Minibinder design against a bacterial four helix bundle protein

Target sequence: MDKKIEFSFKRLDVWKIGMKLTNKIYTLLKQFPKEEQFALSAQLKRAVISVPLNIAEGATRRSKKEFIQFIRIALGSLMEVVACLEIAKEQKYSPTVVYEEIEYLIQELYFKLLALEKSLKQLNI

Starting binder sequence: MSERERRRARALRILLRSVRSVVESTLGEGPEALVEKAREAYPELYEELAEVGNPKFYELGLKALAAVARFYARLKEAEEAS

A model of the two together, with the target as the first chain:
């Protein structure tokens, strides 16, 4: 039976990890003061949401070359999350252990995105 | 939104644009390339942040880029250990 359109990007590990990271960031953001609502909180939220969104967008494209470009955008956004977290650490909005947990997840996602990009490039030889 | 909040939001956008630019131009080249590209970006970043009236944010920007560089270094070590 031909299923209804199941979003193929949902089977990707990078998308699942990206969503997990997003959820953890949303939980972290609850600890940020209201004065950051239109500053650090907004930028961190925008950056982290951009990660799974670009993975999903890239995965639905027909071209592997296009998918690679979206992976590169996601990598840039992932590093914006790292930068935002450094700013948040300087403000001491959360215990250090919370940032360490998130940073390990970012490391895993970074490796998997690079591996995916490399795999796509090898198929385009 | 207060003027202070507005200036901070603008400064963050400037900083994060610089981070993205450095990262995108050094993908796959490792942490030394990122640090070198970040150093090349420092004068322009400082000028842009000073124009917004927030030069203190320059020090925070250096720390943010250093955190990205340290993150890359950890990734390289983990890759070599595998």
């Amino acid at each position: 039976m031909d299923k209804k359109i199941e979003f193929s990007f949902k089977r990707l590990d990078v998308w699942k990890i990206g969503m997990k990271l997003t959820n953890k960031i949303y939980t972290l953001l609850k600890q940020f003061p209201k004065e950051e609502q239109f500053a650090l909180s907004a930028q961190l939220k925008r950056a982290v949401i951009s990660v799974p969104l670009n993975i999903a967008e890239g995965a639905t494209r027909r071209s592997k070359k296009e998918f690679i470009q979206f992976i590169r955008i996601a990598l840039g956004s992932l590093m914006e999350v790292v930068a935002c977290l450094e700013i948040a650490k300087e403000q001491k909005y959360s215990p250090t252990v919370v940032y360490e947990e998130i940073e390990y997840l970012i490391q895993e996602l970074y490796f998997k995105l690079l591996a995916l990009e490399k795999s796509l490039k090898q198929l385009n030889i | 939104m207060s003027e202070r909040e507005r200036r901070r939001a603008r400064a963050l956008r400037i900083l994060l644009r610089s981070v993205r630019s450095v990262v995108e131009s050094t993908l796959g080249e490792g942490p030394e390339a990122l640090v070198e590209k970040a150093r090349e970006a420092y004068p322009e970043l400082y000028e842009e942040l000073a124009e917004v009236g927030n030069p203190k944010f320059y020090e925070l920007g250096l720390k943010a880029l250093a955190a990205v560089a340290r993150f890359y270094a950890r990734l390289k070590e983990a890759e070599e250990a595998s």

All structures and binding changes described here are computational predictions, not experimental observations.

1. L16I with V19Q ranks far worse than the starting design, which remains the current lead. There, binder L16 rests against target Q43, E80 and C84, and binder V19 against target M79 and A83. The variant has no reliable docked structure. A polar glutamine probably suits this nonpolar patch poorly, though the change in branching at position 16 could also matter.

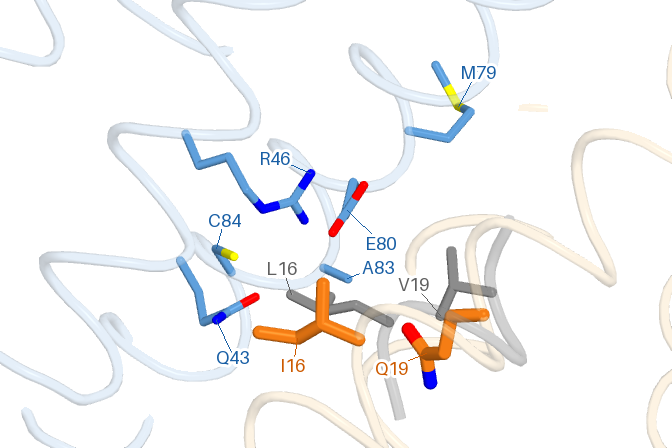
L16I and V19Q near target Q43, M79, E80, A83 and C84, with old side chains gray, new ones orange and target residues blue. The close-ups each come from a single predicted structure, whose polar contacts are dashed; the text goes by what most predictions agree on, which may be fewer bonds.

2. The pair A9L and R70L is predicted to be strongly deleterious and is dropped. In the current lead, binder A9 touches target A39, and binder R70 forms a salt bridge with target E86. The model cannot place the variant with confidence. Leucine may crowd the first site and cannot pair with a charge at the second.

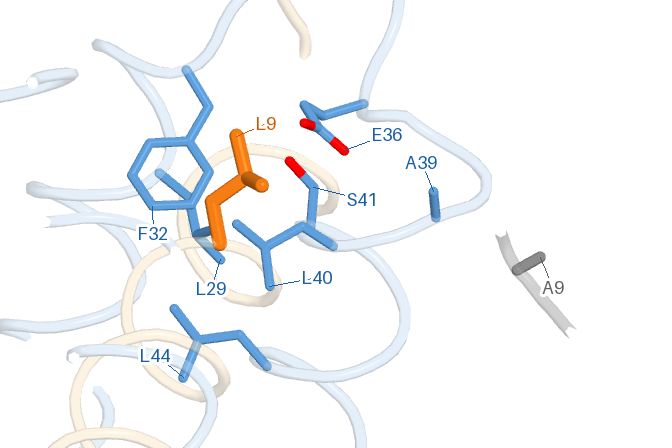
A9L, overlaid on the earlier design's pose, near target E36, A39, L40 and S41.

3. With L27I, E47R and G61A, the design is more likely to bind, by the model, and becomes the current lead. Binder I27 lies against target R72 and L75, as the leucine did, while binder positions 47 and 61 have no lasting target contact before or after. These contacts do not explain the gain. Alanine may steady the third helix better than glycine, but no replacement is isolated.

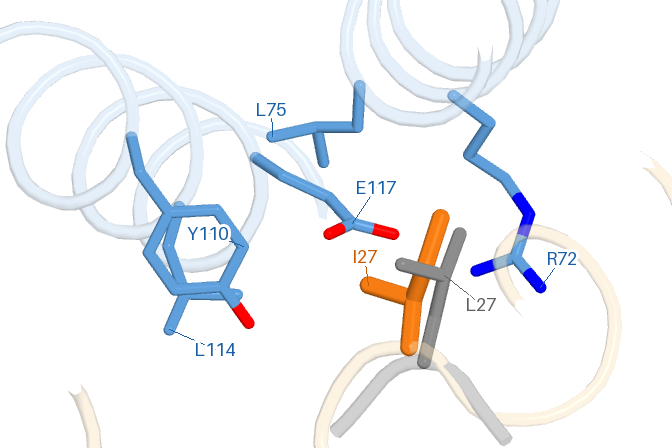
L27I beside target R72 and L75.

4. A variant carrying E5M, R8Q and Y72R ranks worse and is set aside. Binder position 5 only grazes target E35 either way, but Q8 loses the arginine's salt bridge to target E36. Binder R72 keeps the tyrosine's contact with target Y110 and adds a hydrogen bond to it, while binder A78 leaves target F111. The lost charge pair is one plausible cost.

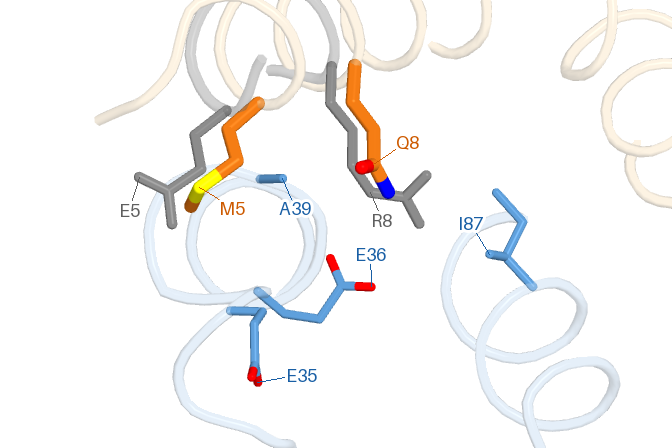
R8Q and E5M near target E35, E36 and A39.

5. R20W alone makes the design far less likely to bind, by the model, so the arginine stays. Binder R20 touches target G76 and forms a salt bridge with target E80, despite the nearby positive charge of target R46. Tryptophan lies against target I73 and G76 but gives up E80, and the backbone hydrogen bond between binder E24 and target R72 also disappears. Aromatic bulk appears to be a poor substitute for the charge pair.

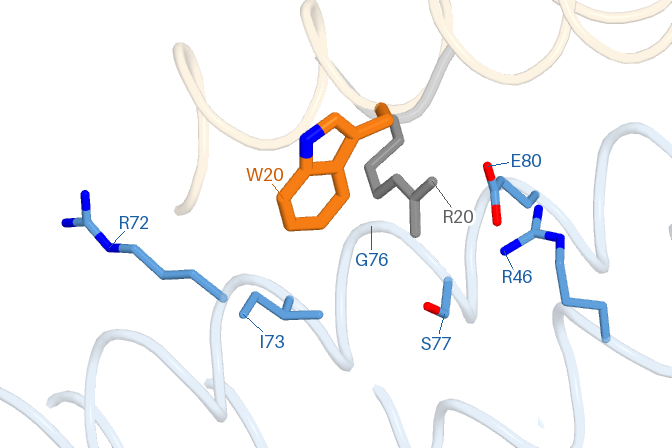
R20W among target R46, I73, G76 and E80.

6. Combining R17Y and A67S ranks far worse, and neither is kept. In the current lead, binder R17 just brushes target E80, and binder A67 sits against target E86. No trustworthy complex emerges for the variant. Losing a positive charge near E80 could hurt, as could serine's weaker preference for a helix.

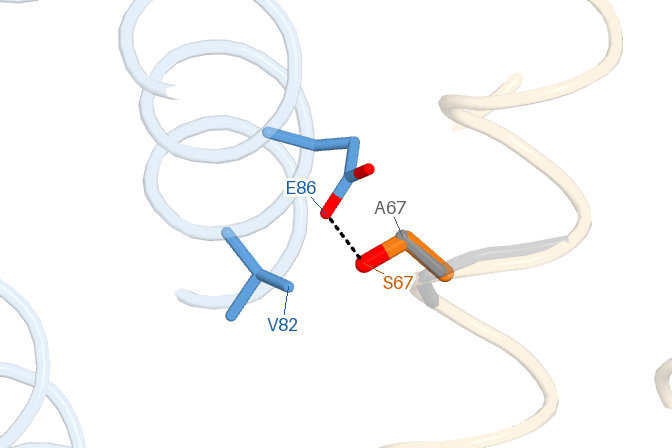
A67S beside target V82 and E86.

7. Together, A9I, R20P and I27V are predicted to be highly deleterious and are discarded. The original binder residues meet target A39, target G76 and E80, and target R72 and L75, respectively; the variant's placement is too uncertain to give new contacts. Proline removes the E80 salt bridge and probably disrupts the first helix, although enlarging position 9 or shortening position 27 may contribute.

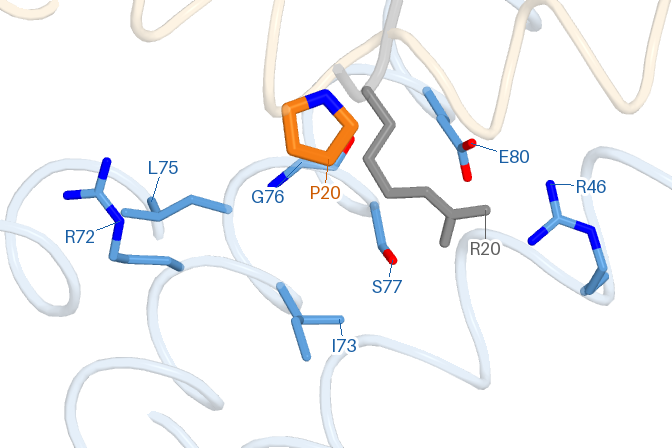
R20P, overlaid on the earlier design's pose, near target R46, G76 and E80.

8. E24N plus F71Y ranks worse, leaving the current lead in place. Binder N24 loses the backbone hydrogen bond with target R72. Binder Y71 stays against target M79, V82 and I106 and hydrogen bonds to the backbone at E103 and Q107, whereas the phenylalanine made a packing contact with Q107. The salt bridge from binder R70 to target E86 also breaks. The new hydrogen bonds apparently do not offset the losses.

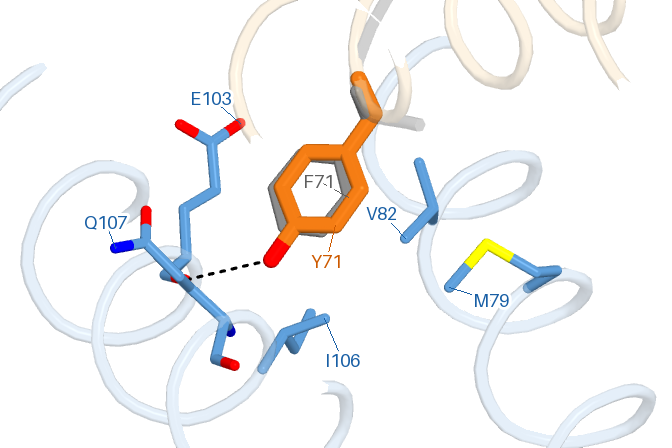
F71Y among target M79, V82, E103, I106 and Q107.

9. The replacements S25D and E79Q are predicted to be neutral and are not carried forward. Binder position 25 has no consistent target contact in either form, and binder Q79 leans on target F111 as the glutamate did. That contact seems not to need a charge.

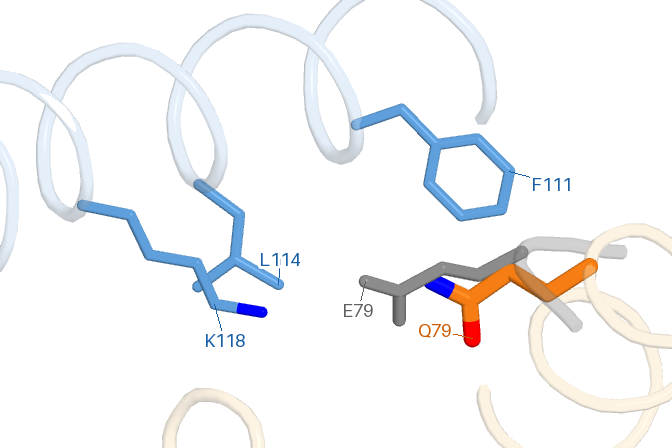
E79Q near target F111, L114 and K118.

10. Introducing E24L and Y46R is predicted to be beneficial, and this variant becomes the current lead. Binder L24 keeps the backbone hydrogen bond with target R72 and also nestles against that residue, though this added contact does not persist in later models. Binder position 46 makes no regular target contact before or after. Leucine may favor the helix and cover part of the arginine, but its effect cannot be separated from that of Y46R.

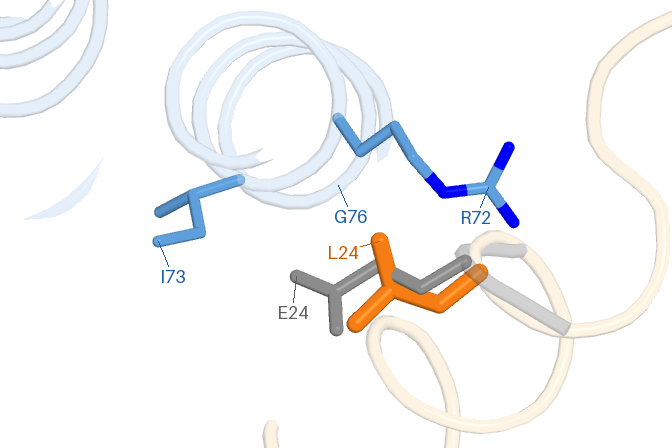
E24L near target R72, I73 and G76.

11. On its own, E5Q ranks better and joins the current lead. Both glutamate and glutamine at binder position 5 make only glancing contact with target E35, so no new interaction explains the gain. Removing a negative charge near an acidic target residue may ease repulsion. Methionine also removed it in variant 4, where two other replacements could have masked a benefit.

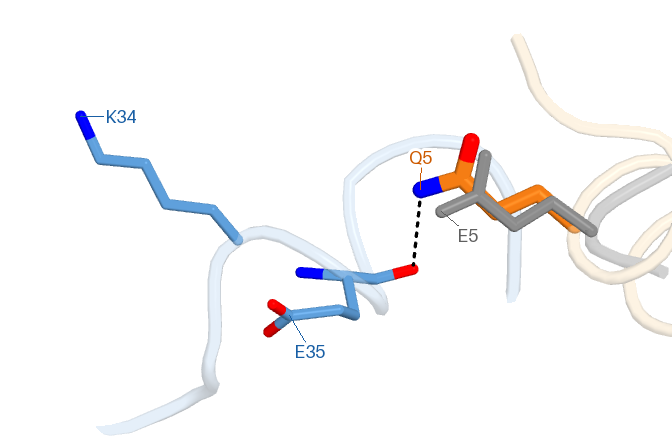
E5Q near target K34 and E35.

12. With L15Y, L24N and R70S, the design is less likely to bind, by the model, and the changes are dropped. Binder L15 scarcely reaches target I87, whereas Y15 lies against I87 and A83 and hydrogen bonds to the A83 backbone. However, binder N24 loses its hydrogen bond with target R72, binder S70 loses the salt bridge to target E86, and binder V19 and R20 no longer press against target E80. As in variant 8, added hydrogen bonding seems not to repay the losses at R72 and E86.

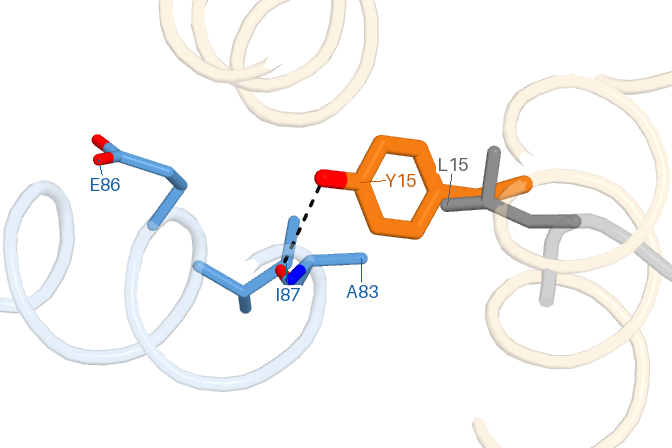
L15Y beside target A83, E86 and I87.

13. E3P ranks about the same as the current lead and is not adopted. Neither residue at binder position 3 engages the target consistently. Proline is probably tolerated because the first turn of a helix does not need the backbone hydrogen bond donor that it lacks.

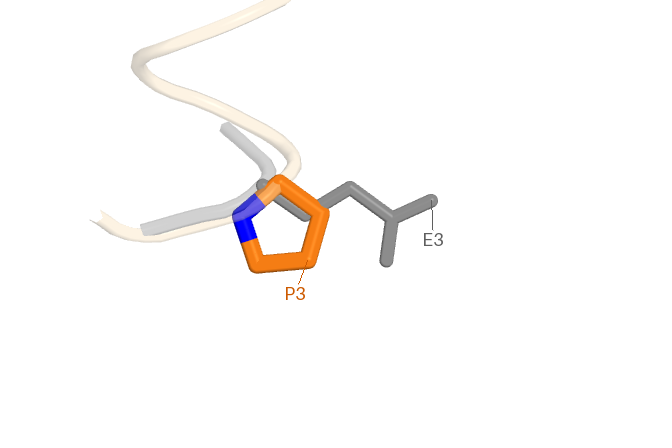
E3P, with no target residue close enough to draw.

14. A large deleterious effect is predicted for R39K with A73L, and neither is retained. Neither binder position has a stable target contact, before or after. Elsewhere, binder V19 shifts from target A83 to M79, and binder L24 loses its hydrogen bond with target R72. An indirect effect through the binder's fold is possible, but the cause is unclear.

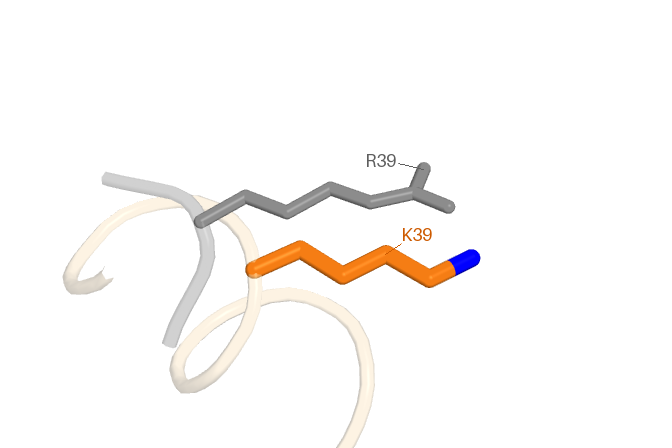
R39K, with no target residue near enough to show.

15. The combination R10E, G30S and E40R ranks worse, so the current lead stands. Old and new residues at all three binder positions lack persistent target contacts. Binder V19 again moves from target A83 to M79, and binder L24 again loses its bond with target R72. Altered surface charge or a less flexible loop at position 30 might be responsible.

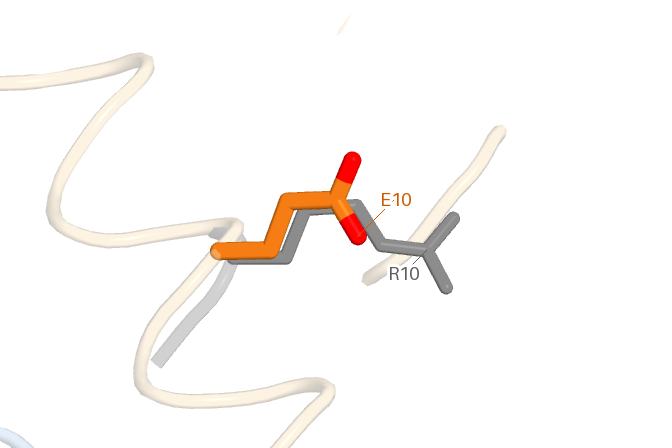
R10E, with no target residue within drawing range.

16. Pairing A73L with E77R makes the design less likely to bind, by the model, and the pair is set aside. Both sit in the binder's third helix, without lasting target contact in either form. Binder V19 trades target A83 for M79, and binder R20 fits less closely against target E80. The replacements may subtly alter how the binder's helices sit together.

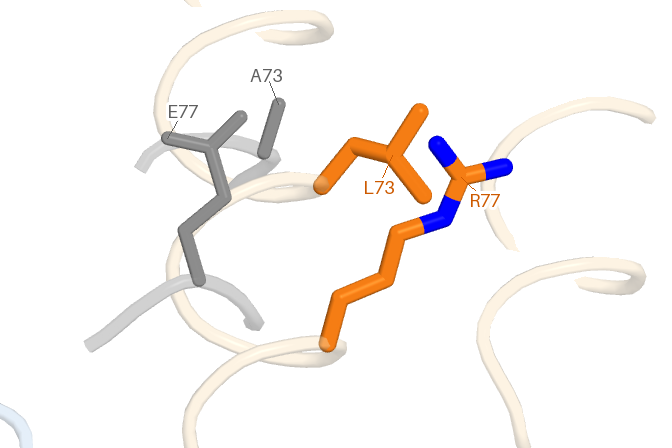
A73L and E77R, with no target residue close enough to draw.

17. R10E, R39K and E77R together rank far worse and are discarded. None of these binder positions holds a target contact before or after. Binder L60 and Y72 even gain contacts with target E90 and Y110, respectively, so the interface does not explain the drop. R39K is shared with variant 14, which also falls sharply, but it is never tested alone.

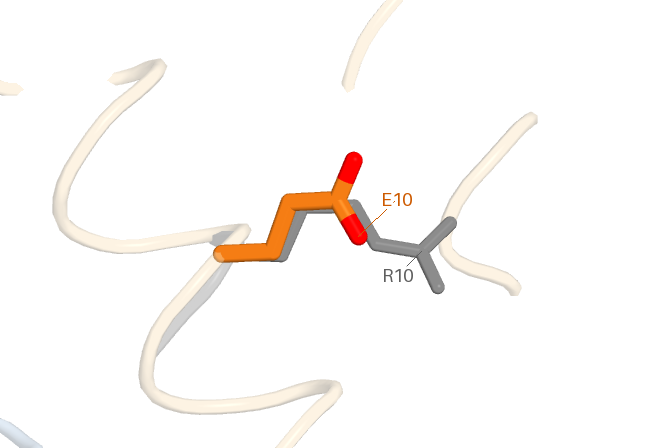
R10E, with no target residue near enough to show.

18. A66L is predicted to be strongly deleterious, and the alanine stays. Neither side chain at binder position 66 makes sustained contact with the target. Yet binder R70, a helical turn away, loses its salt bridge to target E86, and binder Y72 moves from target M79 to Y110. The larger side chain may shift the third helix.

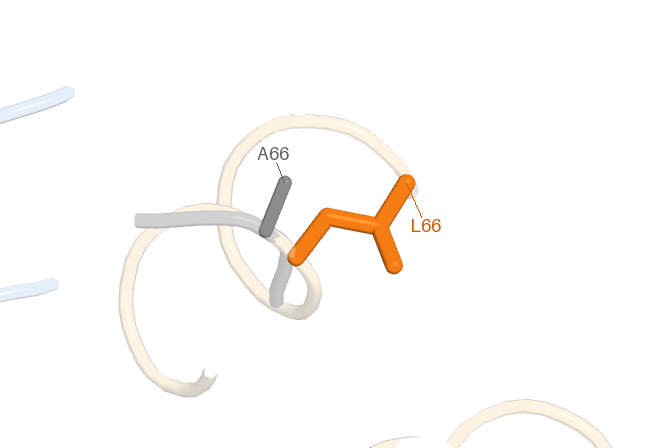
A66L, with no target residue within drawing range.

The best design overall is variant 11, which carries E5Q, E24L, L27I, Y46R, E47R and G61A. It ranks far better than the starting design, and its interface is predicted with confidence.

Final binder sequence: MSERQRRRARALRILLRSVRSVVLSTIGEGPEALVEKAREAYPELRRELAEVGNPKFYELALKALAAVARFYARLKEAEEAS

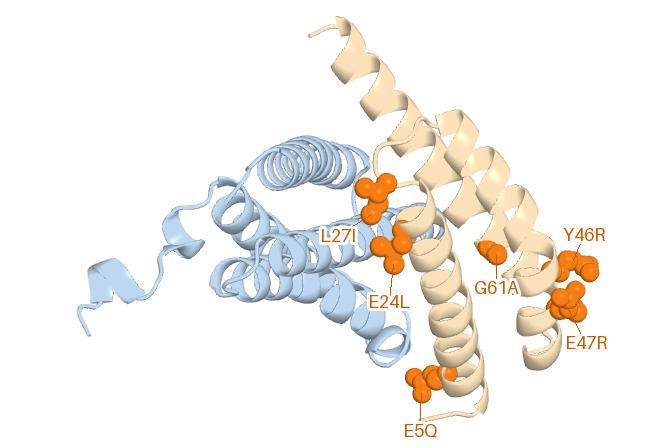
The final complex, with the target pale blue, the binder pale orange and side chains that differ from the start shown as orange spheres.

The predictions favor a largely nonpolar face on the binder's first and third helices. Binder A9 and L12 meet target A39, while binder L16, V19, V23 and V68 cover the region around target M79, E80, A83 and C84. Binder L24 and I27 adjoin target R72. Binder F71 lies against target M79, V82 and I106, and binder L75 against target Y110 and F111. Many of these positions are never varied, so their roles rest on modelled contacts alone.

Around that face, the model favors positive side chains opposite target glutamates: binder R8 with E36, R20 with E80, K63 with E90, R70 with E86 and R74 with E103. A neutral glutamine is preferred to glutamate at binder position 5, near target E35.

The clearest changes to avoid, each tested alone, are tryptophan at binder position 20 and leucine at 66. Combined replacements also suggest caution with bulk at binder positions 9 and 73, polar residues at 19 and 67, asparagine at 24, lysine at 39 and the loss of arginine at 8 or 70. Extra hydrogen bonds do not guarantee better predicted binding, and positions that never touch the target can still matter greatly.